Biochemist: How does this minibinder sit on its target, 5-carboxymethyl-2-hydroxymuconate isomerase from Rhodobacterales?

Target: MPQADFSYSSQLTLDASAILATIETVVSAIDSGAGQCKGRAHPIKDTHHTHALLRLRMLNKPHRDDAFMQALLAELQTALTPLIPSPCILGIELGFLEPHYASTTLD

Starting design: NEFREFVKRLFKFLFKVMRILAELIAELRNSPNRSEEVKFYENELLRMNSRVMAIMRFLKKILDALDGKDND

Modelled complex:
């Protein structure tokens, strides 16, 4: 299950729910085996410069090689750019979850 | 199953539509002459893109229900 953290300068007027849903949609389109993206958005009151950062972490699986991750990065840039007001510096960081990671469903 | 494959094909098609819409929006957003008419078309494309994404989310729910939960 991918984990998404989207931090942004709070003066940006954007639809955080739509951005989180878009991240999940893009991941699903690129990796048909990916589960739900657990996304969270954090408006940051004090930021140096106007910027947003997506940190997306997923399990390290053999098909997620460099070429795959580069393709996913490009698709995320394309999909997110129109959803974020300008001027803004958008950062996207893809990575893998640490080996000692657990996910538990609480009913 | 044929229904599942149809849903997967539709999802992939809509993803291509979404990517094109995002590129068109970027072109209008970066236009050197952003008239009120250009801004109107930009906003309409944003609305269309939002609708496409909503359909894709629904299709994903269908696929998840059909495939079971083999999550990351």
């Amino acid at each position: 299950m991918p984990q998404a953290d989207f931090s942004y300068s709070s003066q940006l007027t954007l639809d955080a729910s739509a951005i989180l849903a878009t991240i999940e949609t893009v991941v699903s389109a690129i990796d048909s085996g990916a589960g739900q993206c657990k996304g969270r958005a954090h408006p940051i009151k004090d930021t140096h410069h106007t910027h947003a950062l997506l940190r997306l972490r997923m399990l390290n699986k053999p098909h997620r090689d460099d070429a795959f991750m580069q393709a996913l990065l490009a698709e995320l840039q394309t999909a997110l750019t129109p959803l974020i007001p300008s001027p803004c510096i958008l950062g996207i960081e893809l990575g893998f979850l640490e080996p000692h990671y657990a996910s538990t469903t609480l009913d | 199953n044929e229904f599942r494959e149809f849903v997967k094909r539709l999802f992939k098609f809509l993803f291509k539509v979404m990517r094109i819409l995002a590129e068109l929006i970027a072109e209008l957003r970066n236009s050197p002459n952003r008239s009120e008419e250009v801004k109107f078309y930009e906003n309409e494309l944003l609305r269309m893109n939002s609708r496409v994404m909503a359909i894709m989310r629904f299709l994903k729910k269908i696929l998840d229900a059909l495939d079971g939960k083999d999550n990351d």

Structural biologist: Its two helices lie across two target helices. On the first, F11 and F15 cover target A29, R19 pairs with target E75, and A22, I25 and R29 surround target P82. On the second, M53, M56, R57 and K60 follow the target from A21 to S28. Every structure and binding outcome here is computed, not measured. Each trial builds on the best design so far, the reference.

Biochemist: What does S50F do?

Structural biologist: It scores level with the reference and is not kept. Serine has no stable partner, whereas the ring reaches target A18 and L83. Binder F15 loses target V26, possibly offsetting that gain.

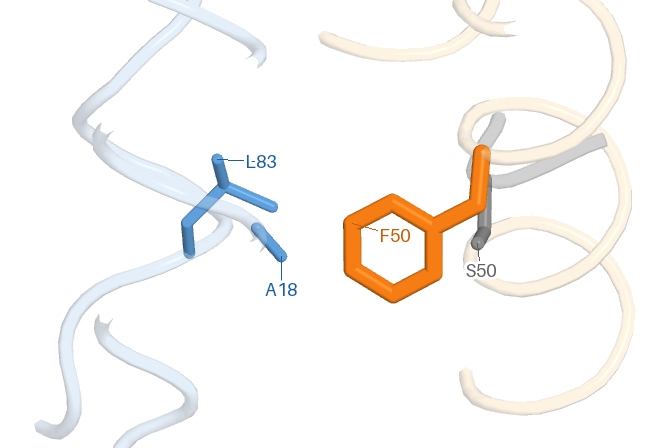
S50F beside target A18 and L83, with the old side chain gray, the new one orange and target residues blue. These views use one predicted model apiece and draw its polar contacts as dashes; only those that persist from model to model count as bonds in the text.

Biochemist: And I25M+D72L?

Structural biologist: The predicted effect is neutral, so neither stays. Methionine still meets target P82. At the binder's tail, leucine trades salt bridges with target K61 and R64 for packing against L59 and a backbone hydrogen bond to K61.

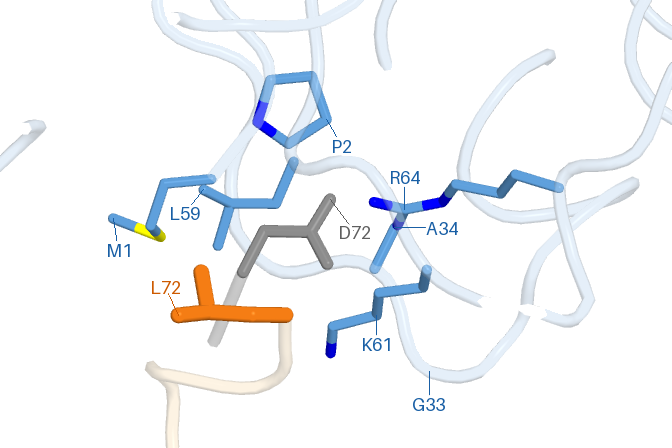
D72L with target M1, L59, K61 and R64.

Biochemist: What about F11Y?

Structural biologist: It is expected to make little difference and is set aside. The added hydroxyl hydrogen-bonds to the backbone of target A29, but the ring leaves target S28.

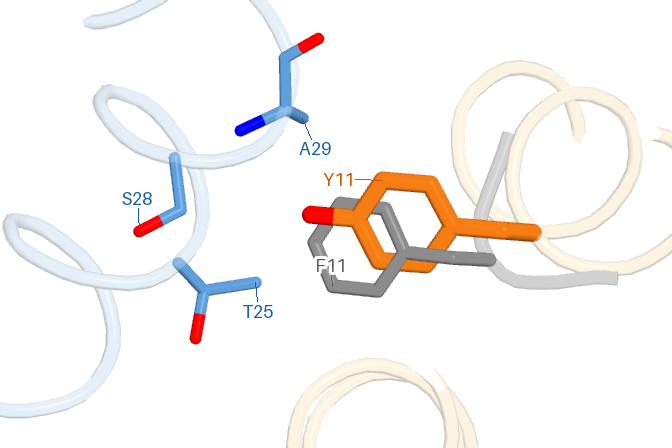
F11Y near target S28 and A29.

Biochemist: How does R29F fare?

Structural biologist: It is predicted to destabilize the complex. Arginine hydrogen-bonds to the backbone of target T81, P82 and I84, where a helix ends. Phenylalanine cannot donate such bonds, a plausible cause, although the variant cannot be placed reliably.

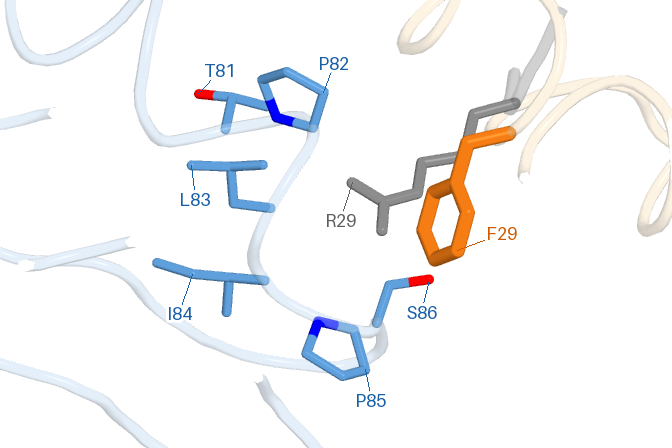
R29F with target T81, P82 and I84.

Biochemist: And A22V?

Structural biologist: It scores below the reference. Alanine nestles against target T78 and P82, perhaps leaving no room for a branched side chain. Valine's own placement is uncertain.

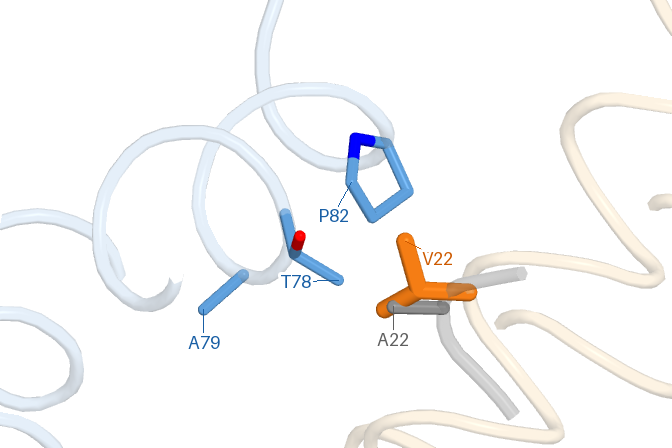
A22V beside target T78, A79 and P82.

Biochemist: What happens with M53I?

Structural biologist: The predicted effect is positive, making this the reference. Methionine touches target T22, while isoleucine spans A21, T22 and T25, so its branched shape may suit that helix face. Binder R57 also gains a salt bridge to target E24.

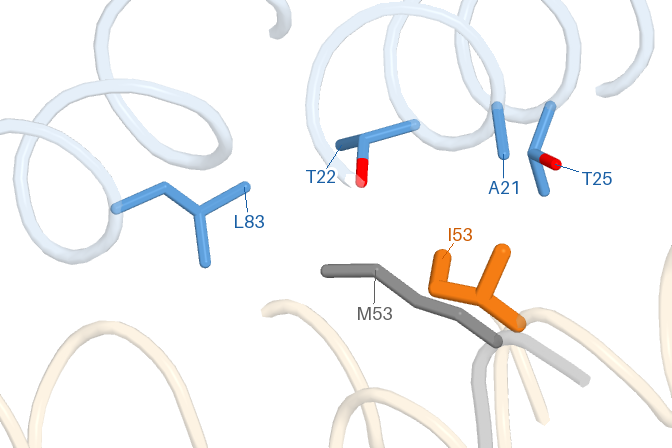
M53I against target A21, T22 and T25.

Biochemist: What about F11Y+N49Y?

Structural biologist: The pair scores far above the reference, and both carry forward. Y11 again bonds to the backbone of target A29. Where asparagine only grazes target L83, Y49 lies against A79, P82 and L83 and hydrogen-bonds to the A79 backbone. Tyrosine suits a nonpolar patch with an accessible backbone. The earlier neutral F11Y points toward Y49 as the cause, but N49Y is not tested alone.

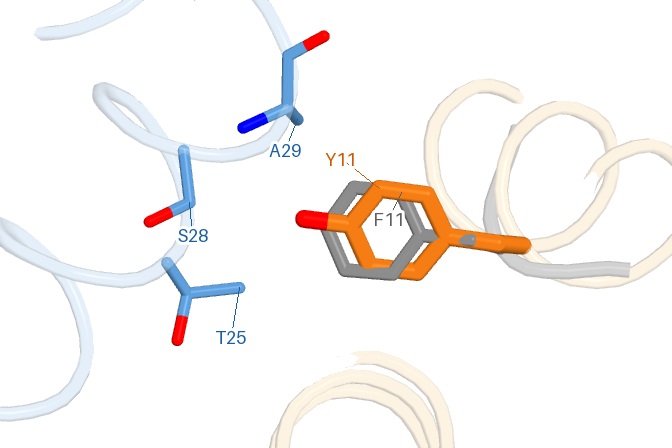
F11Y with target T25, S28 and A29.

Biochemist: And Y11M+A65E?

Structural biologist: That is expected to hurt. Methionine gives up the packing and hydrogen bond at target A29, while binder position 65 has no lasting target contact either way. The loss at A29 seems the likelier cause, though glutamate could affect the binder itself.

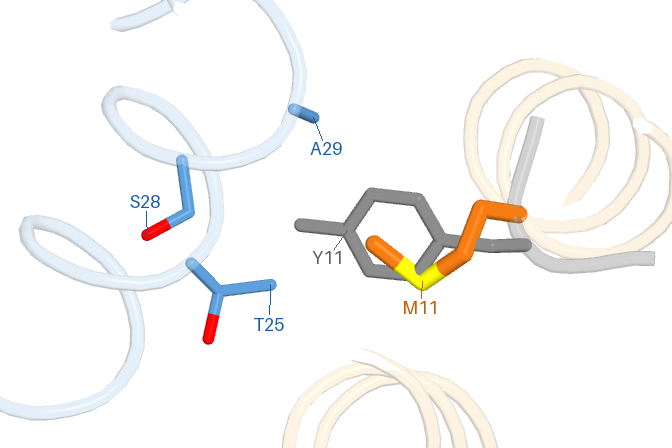
Y11M near target S28 and A29.

Biochemist: How about M18L+N71Q?

Structural biologist: The predicted effect is negative. Binder M18 brushes target T22, T25, V26 and A79, and leucine loses even that, while glutamine settles against target G35. These small shifts do not clearly explain the result.

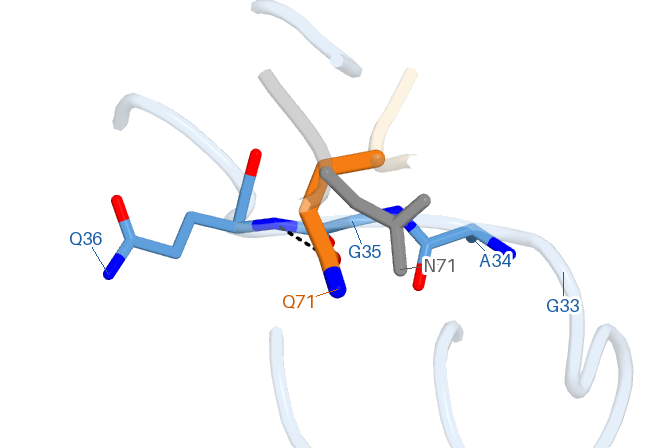
N71Q beside target G35 and Q36.

Biochemist: What does F15I+I25R do?

Structural biologist: It is predicted to destabilize the complex greatly. In the reference, F15 covers target V26, A29, I30 and E75, and I25 rests on target P82. The variant has no dependable arrangement, but shrinking the first side chain or charging the second could spoil nonpolar packing.

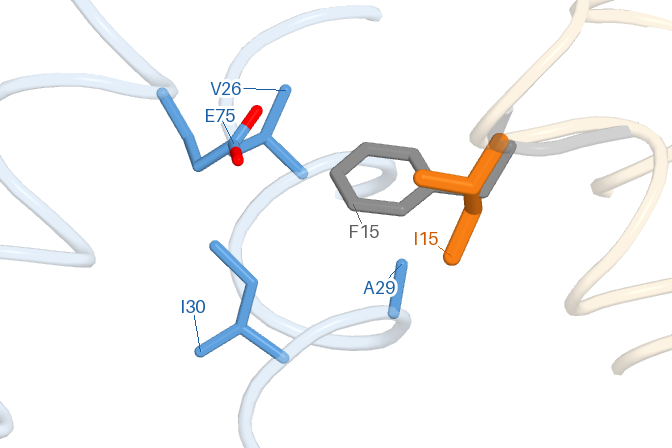
F15I, laid onto the earlier design's pose, with target V26, A29, I30 and E75.

Biochemist: And Y49R+R57H?

Structural biologist: It scores far below the reference. The mutations remove the tyrosine on target A79, P82 and L83, and the arginine bonding to target A21, E24 and T25. Histidine is shorter and mostly uncharged, so probably a poor substitute. With no trustworthy pose, either mutation could be responsible.

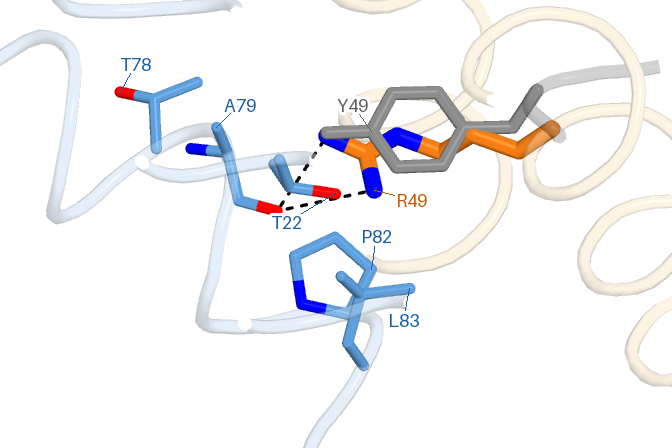
Y49R with target A79, P82 and L83.

Biochemist: What about I25F+M56V?

Structural biologist: No real change is predicted, and the reference stands. Phenylalanine keeps the contact with target P82 and valine keeps target T25, suggesting that both positions tolerate different hydrophobic shapes.

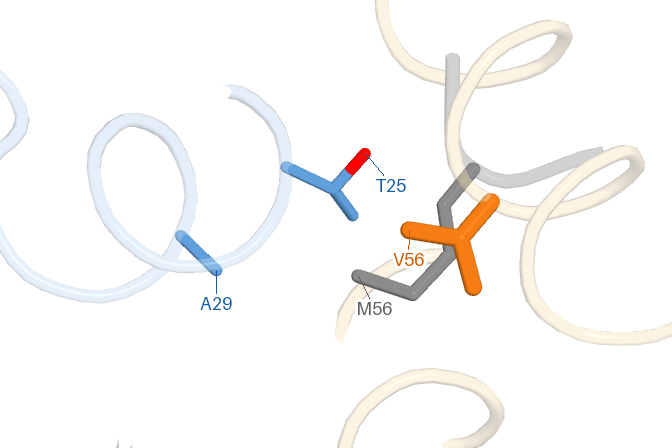
M56V near target T25 and A29.

Biochemist: How does Y11H+F15N fare?

Structural biologist: It is expected to hurt badly. Histidine still touches target A29 but lacks the hydrogen bond. Asparagine only skims A29 and abandons target V26, I30 and E75, probably leaving a largely hydrophobic patch uncovered.

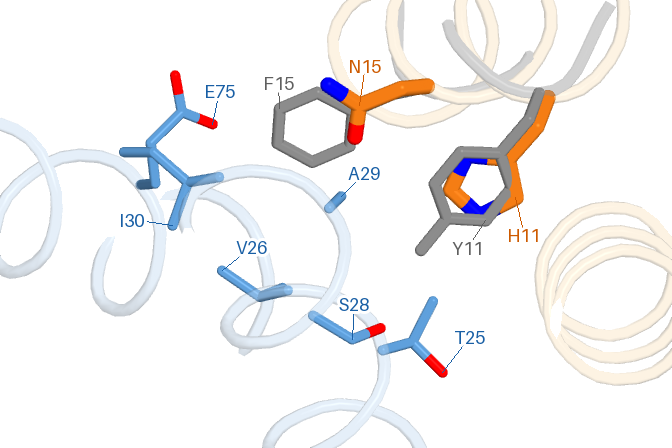
Y11H+F15N with target V26, A29, I30 and E75.

Biochemist: And R19K+Y49V?

Structural biologist: The predicted effect is strongly negative. Lysine preserves the salt bridge to target E75, whereas valine loses target A79 and P82 and scarcely reaches L83. That implicates the missing tyrosine, without isolating it.

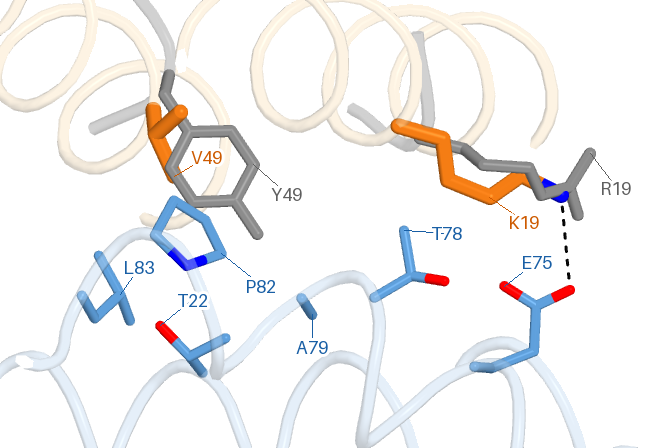
R19K+Y49V with target E75, A79, P82 and L83.

Biochemist: What happens with A26T+S50F?

Structural biologist: It is predicted to stabilize the complex and becomes the reference. Both positions gain partners: threonine meets target T81, and phenylalanine covers target A18 and L83. S50F alone is neutral in the starting design, so the benefit may come from threonine, the combination or the changed surroundings.

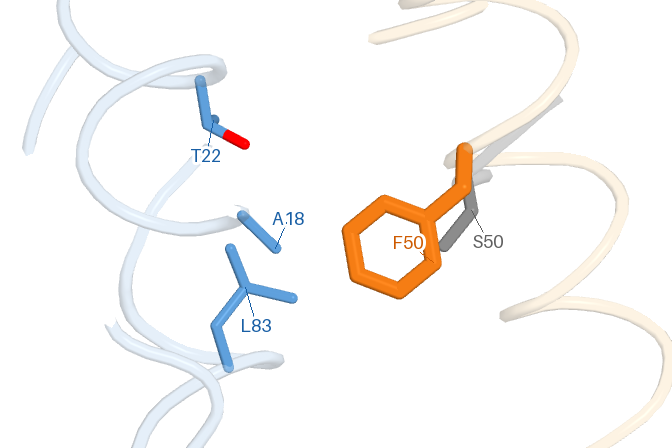
S50F beside target A18, T22 and L83.

Biochemist: What about Y11F+F15D?

Structural biologist: That scores far below the reference. Phenylalanine loses the hydrogen bond to target A29, and aspartate retains only A29 from the patch under binder F15. A carboxylate is probably unwelcome beside nonpolar residues and target E75, though both mutations may contribute.

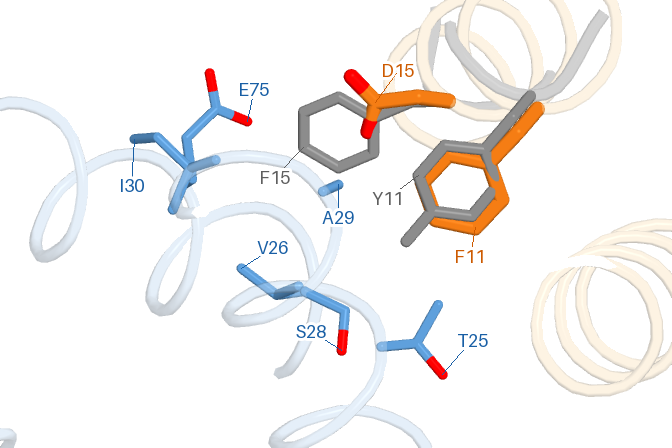
Y11F+F15D with target V26, A29, I30 and E75.

Biochemist: And Y49W?

Structural biologist: A large negative effect is predicted. Tryptophan contacts target T22, A79 and L83, but loses P82 and the bond to the A79 backbone. Binder T26 also loses target T81, and binder I53 loses target T22. The site seems to need tyrosine's shape and hydroxyl more than aromatic bulk.

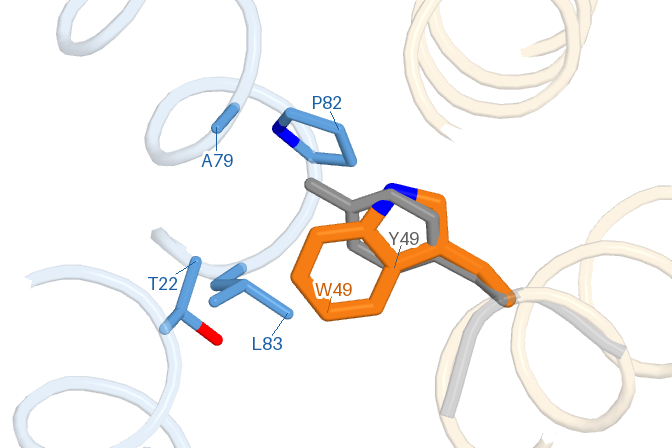
Y49W among target T22, A79, P82 and L83.

Biochemist: How about R29K+F50L?

Structural biologist: It scores about even and is not adopted. Lysine keeps hydrogen bonds to the backbone of target T81 and I84, losing those to P82 and S86, while leucine only grazes target A18 and L83. Beside R29F, this suggests that binder position 29 needs a long hydrogen-bond donor.

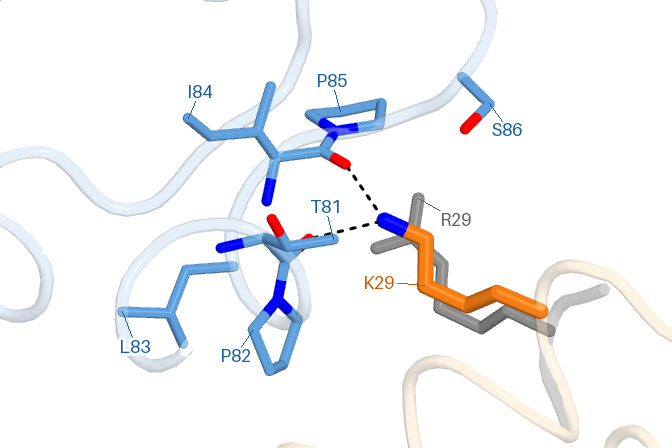
R29K with target T81, P82, I84 and S86.

Biochemist: What does D72E do?

Structural biologist: The predicted effect is neutral, so aspartate stays. Glutamate holds none of aspartate's contacts with target M1, A34, K61 and R64. As with the trial containing D72L, the tail's salt bridges appear dispensable.

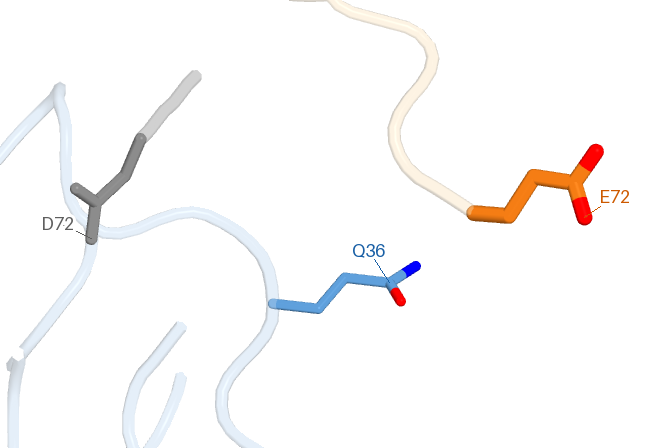
D72E near target Q36, with the old binder laid onto the new pose.

Biochemist: Which design is best overall?

Structural biologist: The one carrying F11Y+A26T+N49Y+S50F+M53I, which scores far above the start and has a confidently predicted interface.

Its sequence: NEFREFVKRLYKFLFKVMRILAELITELRNSPNRSEEVKFYENELLRMYFRVIAIMRFLKKILDALDGKDND

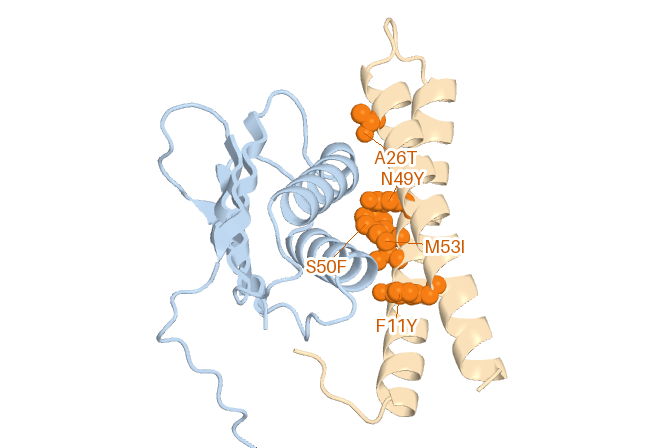
The final complex, with the target pale blue, the binder pale orange and side chains that differ from the start as orange spheres.

Biochemist: So what does this target want from a binder?

Structural biologist: The predictions favor fitted nonpolar packing combined with hydrogen bonds to the target's backbone. That means phenylalanine at binder position 15 over target V26, A29 and I30, tyrosine at 49 against target A79, P82 and L83, and arginine or lysine at 29 by target T81 and I84. Isoleucine suits binder position 53 and alanine suits 22. Support for binder Y11, T26 and F50 comes only from paired mutations.

Binder positions 25 and 56 accept other hydrophobic residues, and 72 is permissive. The predictions disfavor valine at 22, phenylalanine at 29, and every tested variant that replaces F15 or Y49, even with tryptophan at 49.